The binder covered a stretch of β-sheet on a cupin domain-containing protein from Alphaproteobacteria. Its strand lay between two target strands and paired with both backbones, while its helices rested on the neighbouring hydrophobic side chains and loops. All structures and effects on binding described here were computed, and none was measured.

Target sequence: MQTRSLGDYPVAGRELVAEGADLRVQVLSLAAGQCVPWHYHSQISDSFVCLERPMVVETRAPRHTYRLLAGEHCAVPPKTAHYVHGEVDGPCKF

Starting binder sequence: NKYQTMLIFQIKSGKPSVASQIAVTKQIIDILEKQGKKSSKKRENDIRVYKEMLYVLQNAGEKERIRQLRYIMNKYKKNKAILAVLIIFLQ

Structure prediction before any mutation:
Amino acid sequence: MQTRSLGDYPVAGRELVAEGADLRVQVLSLAAGQCVPWHYHSQISDSFVCLERPMVVETRAPRHTYRLLAGEHCAVPPKTAHYVHGEVDGPCKF
Amino acid sequence: NKYQTMLIFQIKSGKPSVASQIAVTKQIIDILEKQGKKSSKKRENDIRVYKEMLYVLQNAGEKERIRQLRYIMNKYKKNKAILAVLIIFLQ
Repeated sequence: MQTRSLGDYPVAGRELVAEGADLRVQVLSLAAGQCVPWHYHSQISDSFVCLERPMVVETRAPRHTYRLLAGEHCAVPPKTAHYVHGEVDGPCKF
Repeated sequence: NKYQTMLIFQIKSGKPSVASQIAVTKQIIDILEKQGKKSSKKRENDIRVYKEMLYVLQNAGEKERIRQLRYIMNKYKKNKAILAVLIIFLQ
């Protein structure tokens, strides 16, 4: 599985947890100001589970904003552009 | 310490195989045990629940596995991260 339209981007940490034919799982850590830039996958759904500190997943077409606290999750279907970031300004900027 | 940390599940075909569920559960346990932060009752409890999940995944036949994972989900339903993982596994 791979991310389309998305090159390398700076993160505080990335750890591959598991990878097989039907599932890839990563732990991703973002420092203040870092994000996963807008992108989409053609054939993959992304499910996000917040582990520490609030996070935001934004989508386009349809436009939604998912604000996730620790333990909460959301899913983004294939072909839906999305953008993942921490809170702006704090603890990571509201 | 100040990092936004998340699990990202990238799924083709809708639900992961049991082999993938086992691998993910093992790695979550390993990550939690290795983080080196101060121990907390919550973290210790999370590890225990994931180990309970792993035992079921490795040892139960298909119908019994589904039943026991749903039991774990109901028993620990206030633990939203574990609930989210189980929802992903059982969908």

Each step was compared with the reference, meaning the best design up to that point.

## Step 1: Gln4 to Leu, Val24 to Leu

In the binder's strand, Gln4 touched target Arg53 and Met55 and hydrogen-bonded to the Glu52 and Arg53 backbones. Val24, in the binder's first helix, rested on target Val25. Together the replacements were predicted to be harmless. Leu4 met target Leu30 and Met55, and Leu24 added target Ala18 and Leu23, so hydrophobic contact may have offset the lost bonds.

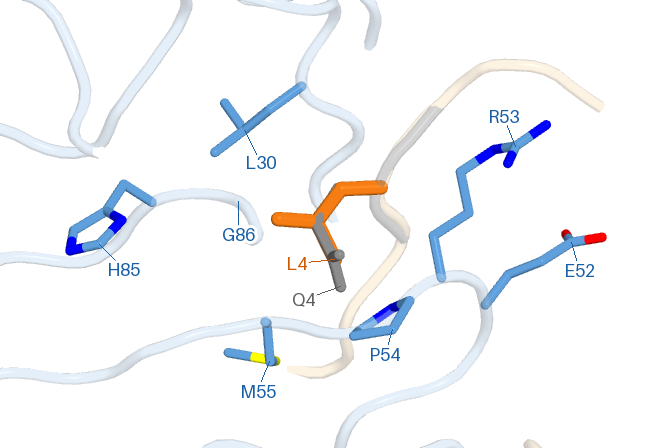
Gln4 to Leu, with the old side chain gray, the new one orange, and target residues including Leu30, Arg53 and Met55 blue. Only one of the repeated predictions is pictured each time, with dashes for its possible hydrogen bonds; only those that persist from model to model count as bonds in the text.

## Step 2: Arg43 to Gly, Lys80 to Arg

Binder Arg43, in the second helix, had no lasting target contact, while Lys80, in the fourth, leaned on target Gly71. Predicted affinity stayed level. Gly43 made no contact either, and Arg80 added a hydrogen bond to the target Ala70 backbone, perhaps too exposed to matter.

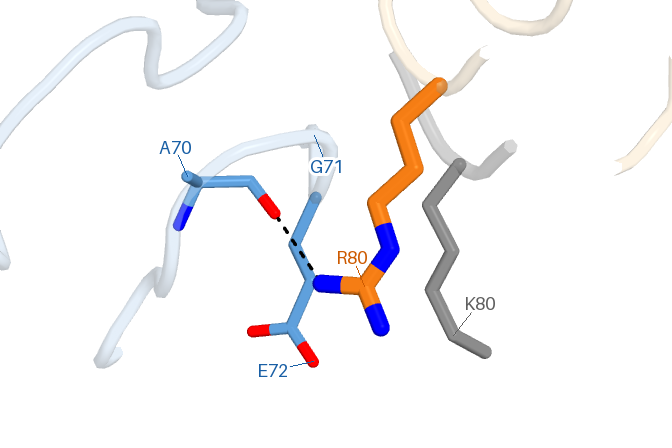
Lys80 to Arg beside target Ala70, Gly71 and Glu72.

## Step 3: Ile11 to Asn

Ile11 ended the binder's strand, pairing with the backbone of target Ser45. The modelled interaction was about as strong after the replacement. Asn11 kept the pairing, which presumably did not need isoleucine's side chain.

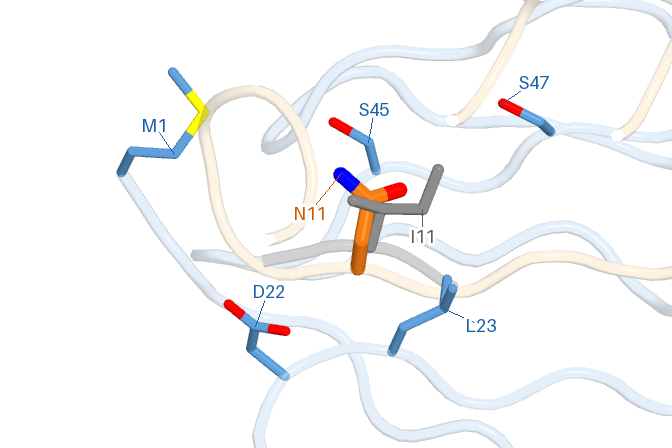
Ile11 to Asn near target Leu23, Ser45 and Ser47.

## Step 4: Met6 to Arg

Met6, on the binder's strand, sat among target Leu28, Leu30, Met55 and Val84. Predicted affinity decreased. Arg6 retained the backbone pairing but lost side-chain contact with Leu28 and Val84, probably because a charged group suited this hydrophobic pocket poorly.

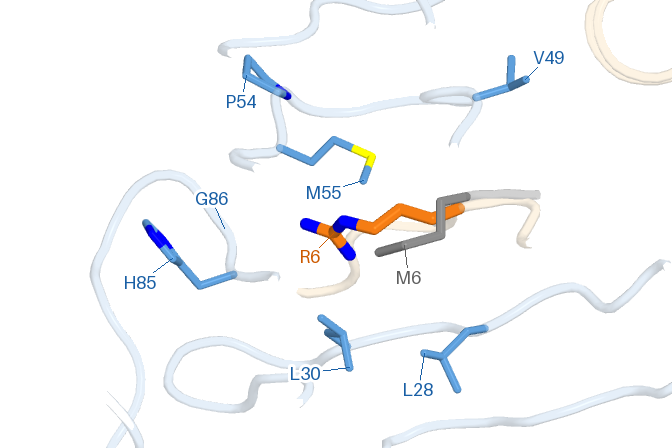
Met6 to Arg with target Leu28, Leu30 and Met55.

## Step 5: Tyr3 to Trp

Just before the binder's strand, Tyr3 lay across target Ala12, Ser29, Leu30 and Ala31. There was no appreciable predicted gain or loss. Trp3 covered the same patch apart from Leu30, suggesting that either aromatic ring could serve.

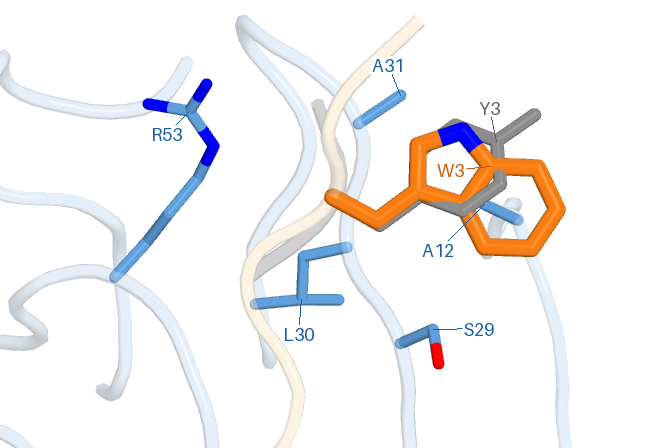
Tyr3 to Trp beside target Ala12, Ser29 and Ala31.

## Step 6: Gln4 to Tyr

Binder Gln4 paired with target Leu30 and reached its side chain to Glu52, Arg53 and Met55. Tyrosine left predicted affinity about the same. It touched target Leu30, Pro54 and Gly86 and hydrogen-bonded to Arg53 and Asp89, but this wider footprint apparently only made up for the contacts it displaced.

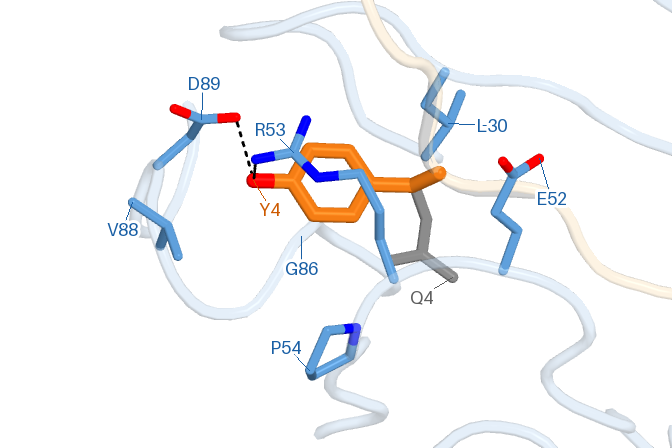
Gln4 to Tyr among target Arg53, Pro54, Gly86 and Asp89.

## Step 7: Ile8 to Lys, Ala84 to Met

The binder's strand residue Ile8 contacted target Leu28 and Phe48, and its fourth-helix Ala84 contacted target Val49 and His73. The pair was predicted to be neutral. Lys8 kept Phe48, lost Leu28 and approached the like-charged target Arg14, while Met84 kept alanine's partners. New hydrogen bonds from binder Ser20 may have compensated.

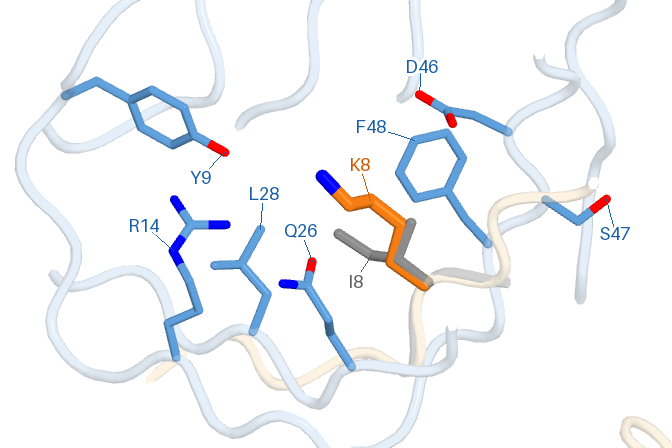
Ile8 to Lys near target Arg14, Leu28 and Phe48.

## Step 8: Gln27 to Leu

Gln27, in the binder's first helix, rested against target Val17. The modelled interaction got weaker with leucine. This variant could not be placed reliably on the target, so no contacts were available to explain the loss.

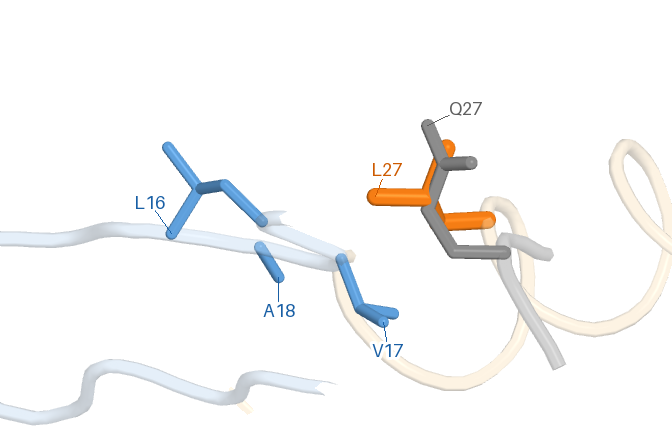
Gln27 to Leu beside target Leu16, Val17 and Ala18.

## Step 9: Gln4 to Glu

The amide of binder Gln4 bonded to the target backbone at Glu52 and Arg53. Swapping it for a carboxylate was predicted to be harmful, and the binding geometry became uncertain. Since leucine had given up the same bonds harmlessly, the negative charge was the likelier cause.

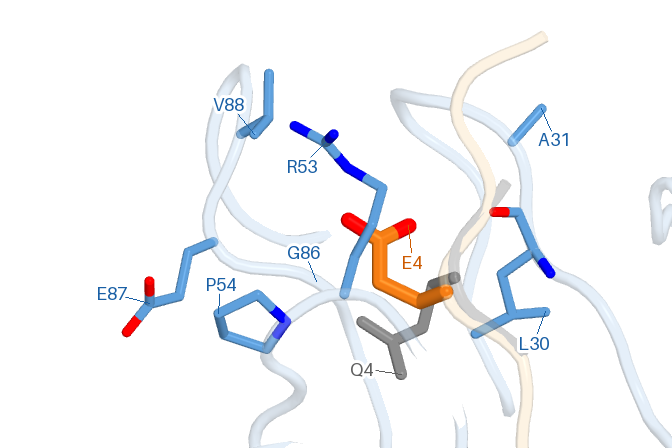
Gln4 to Glu near target Arg53, Pro54 and Glu87.

## Step 10: Leu7 to Met

Midway along the binder's strand, Leu7 paired with target Val49 and pressed against Val49 and Leu51. Methionine brought a large predicted gain and became part of the new reference. Met7 kept the pairing and the Leu51 contact, while binder Ser20 and Gln27 gained hydrogen bonds to the target backbone at Glu19, Ala21 and Asp22. The flexible, unbranched side chain may have let the first helix settle better.

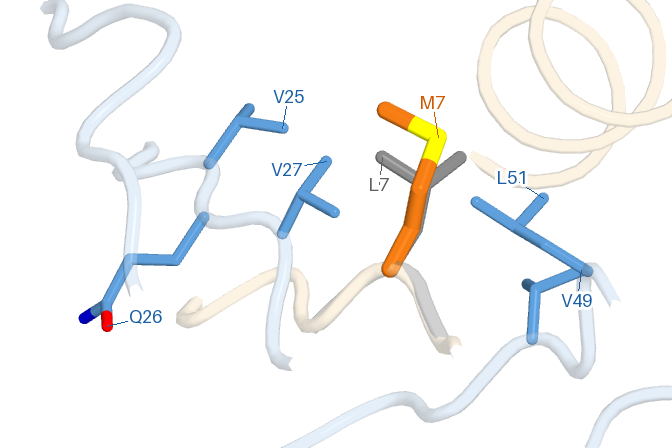
Leu7 to Met with target Val25, Val27, Val49 and Leu51.

## Step 11: Ile88 to Ser

Ile88, in the binder's fourth helix, only grazed target Ser47. Predicted affinity fell sharply. Ser88 hardly reached target Leu23, and binder Phe9 shifted its contact from target Leu23 to Ser47. Direct contacts explained little, but isoleucine may have supported the binder's own packing behind the interface.

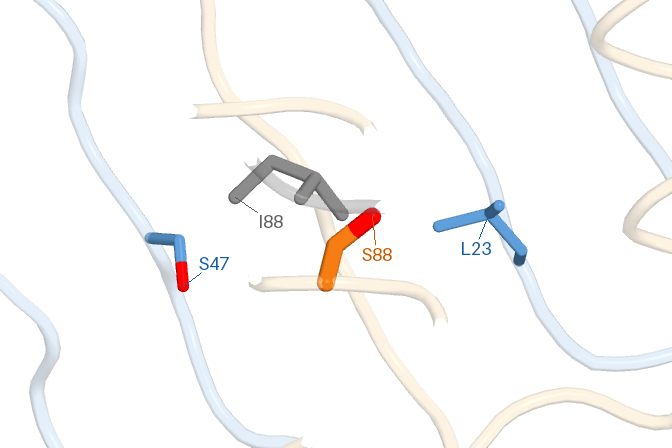
Ile88 to Ser near target Leu23 and Ser47.

## Step 12: Tyr3 to Gln

The ring of binder Tyr3 spanned target Ala12 and Ser29 through Ala31. Its replacement gave a predicted loss. Gln3 held only Ala12, which, given the tolerance for tryptophan, suggested that this patch favored a broad aromatic face.

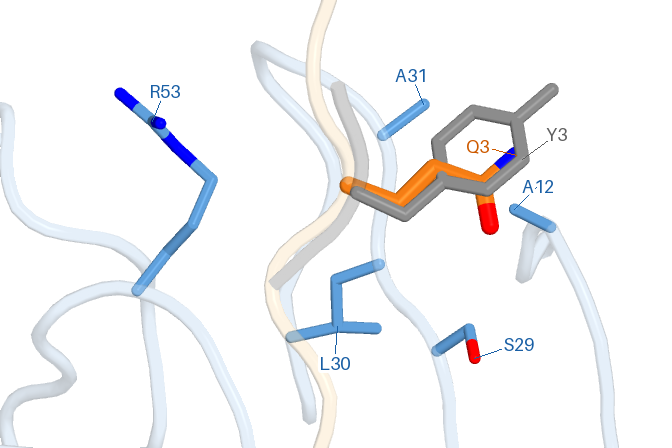
Tyr3 to Gln beside target Ala12, Ser29, Leu30 and Ala31.

## Step 13: Lys12 to Tyr

In the loop after the binder's strand, Lys12 lay against target Asp22 and paired with its backbone. The modelled interaction became much weaker. Tyr12 kept those contacts and added target Ile44, so the cause may have been the loss of positive charge near Asp22, or a rigid ring in this loop.

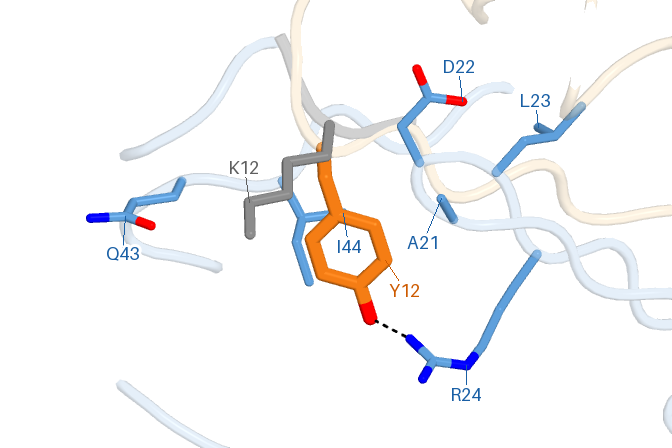
Lys12 to Tyr with target Asp22, Gln43 and Ile44.

## Step 14: Gln4 to Asn, Lys80 to Tyr

In the reference, binder Gln4 touched target Arg53 and Met55, and binder Lys80 touched target Ala70 and Gly71. Predicted affinity increased, and both replacements were carried forward. The shorter Asn4 hydrogen-bonded to the target backbone at Arg53 and Pro54, while Tyr80 also reached target Leu51. Either the repositioned amide or the ring could have helped, as neither was tested alone.

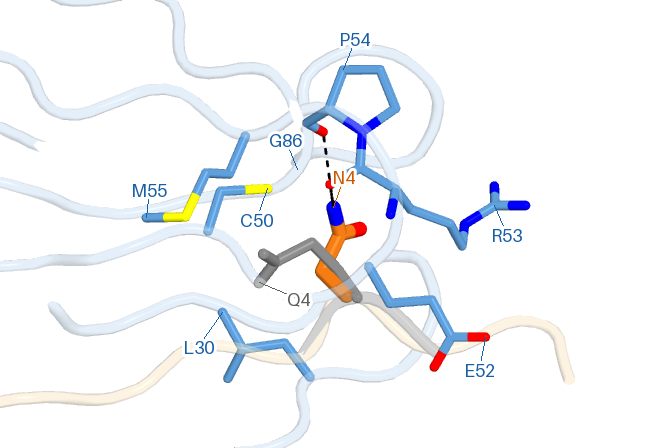
Gln4 to Asn near target Arg53, Pro54 and Met55.

## Step 15: Ile11 to Phe, Ser20 to Tyr

Binder Ile11 paired with target Ser45, and Ser20, in the binder's first helix, hydrogen-bonded to target Ala21 and Asp22. The result was a large predicted loss. Phe11 met target Leu23, which binder Phe9 no longer touched, and Tyr20 rested on Ala21 without serine's bonds. Added bulk probably disturbed this target loop, though the two effects could not be separated.

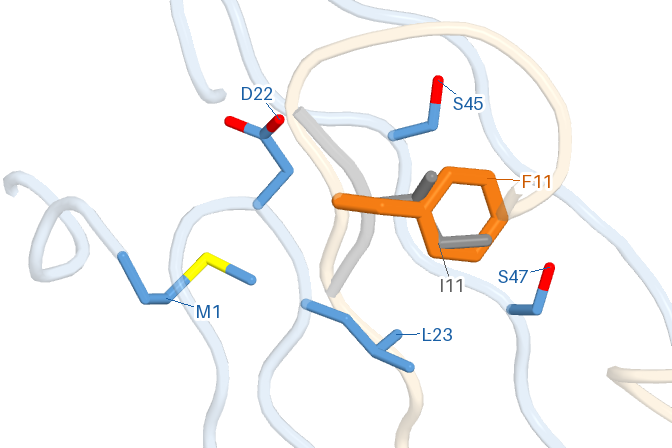
Ile11 to Phe beside target Asp22, Leu23 and Ser45.

## Step 16: Ser13 to Gly

The binder's loop residue Ser13 made only glancing contact with target Asp22. Glycine was predicted to be helpful and joined the reference. Gly13 merely brushed target Gln43, while binder Val24 gained contact with target Glu19. Glycine's backbone freedom may have eased the turn toward the first helix.

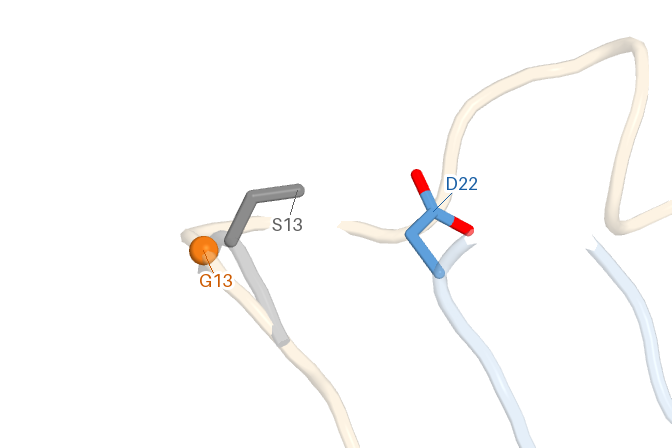
Ser13 to Gly near target Asp22.

## Step 17: Lys12 to Arg

Binder Lys12 paired with the backbone of target Asp22. Predicted affinity was essentially unchanged with arginine, so the reference kept lysine. Arg12 preserved the pairing, hydrogen-bonded to target Gln43 and touched Ile44. Set beside the tyrosine result, this pointed to a preference for a flexible, positive side chain.

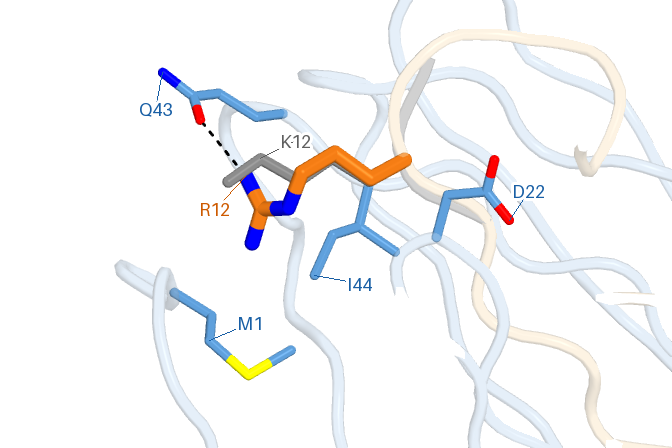
Lys12 to Arg with target Asp22, Gln43 and Ile44.

## What the predictions favored

The best design carried Leu7 to Met, Gln4 to Asn, Lys80 to Tyr and Ser13 to Gly. Its interface was modelled with confidence, and its predicted binding was far stronger than that of the start.

Final binder sequence: NKYNTMMIFQIKGGKPSVASQIAVTKQIIDILEKQGKKSSKKRENDIRVYKEMLYVLQNAGEKERIRQLRYIMNKYKKNYAILAVLIIFLQ

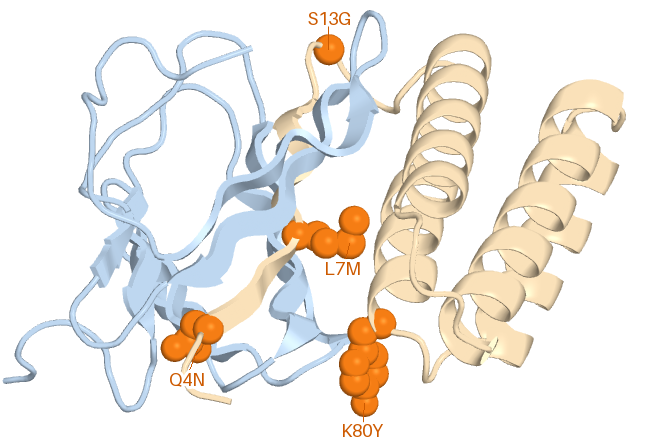
The final complex, with the target pale blue, the binder pale orange and side chains that differ from the start as orange spheres.

The predictions favored a binder whose residues 4 to 12 paired with the target's backbone, supported by an aromatic residue at 3, a hydrophobic one at 6 and methionine at 7. Binder Phe9 covered target Leu23, Val25 and Val49, although it was never varied. Binder position 4 accepted several uncharged residues, with asparagine doing best in combination with Tyr80.

Around the target's Asp22 loop, the favored binder had a positive residue at 12, glycine at 13 and probably a small hydrogen-bonding residue at 20. Its helices also kept Gln27 and Ile88.

The binder replacements predicted to be worth avoiding were glutamine at 3, glutamate at 4, arginine at 6, tyrosine at 12, leucine at 27, serine at 88, and large rings at 11 and 20 together. Extra contacts alone were a poor guide to predicted affinity.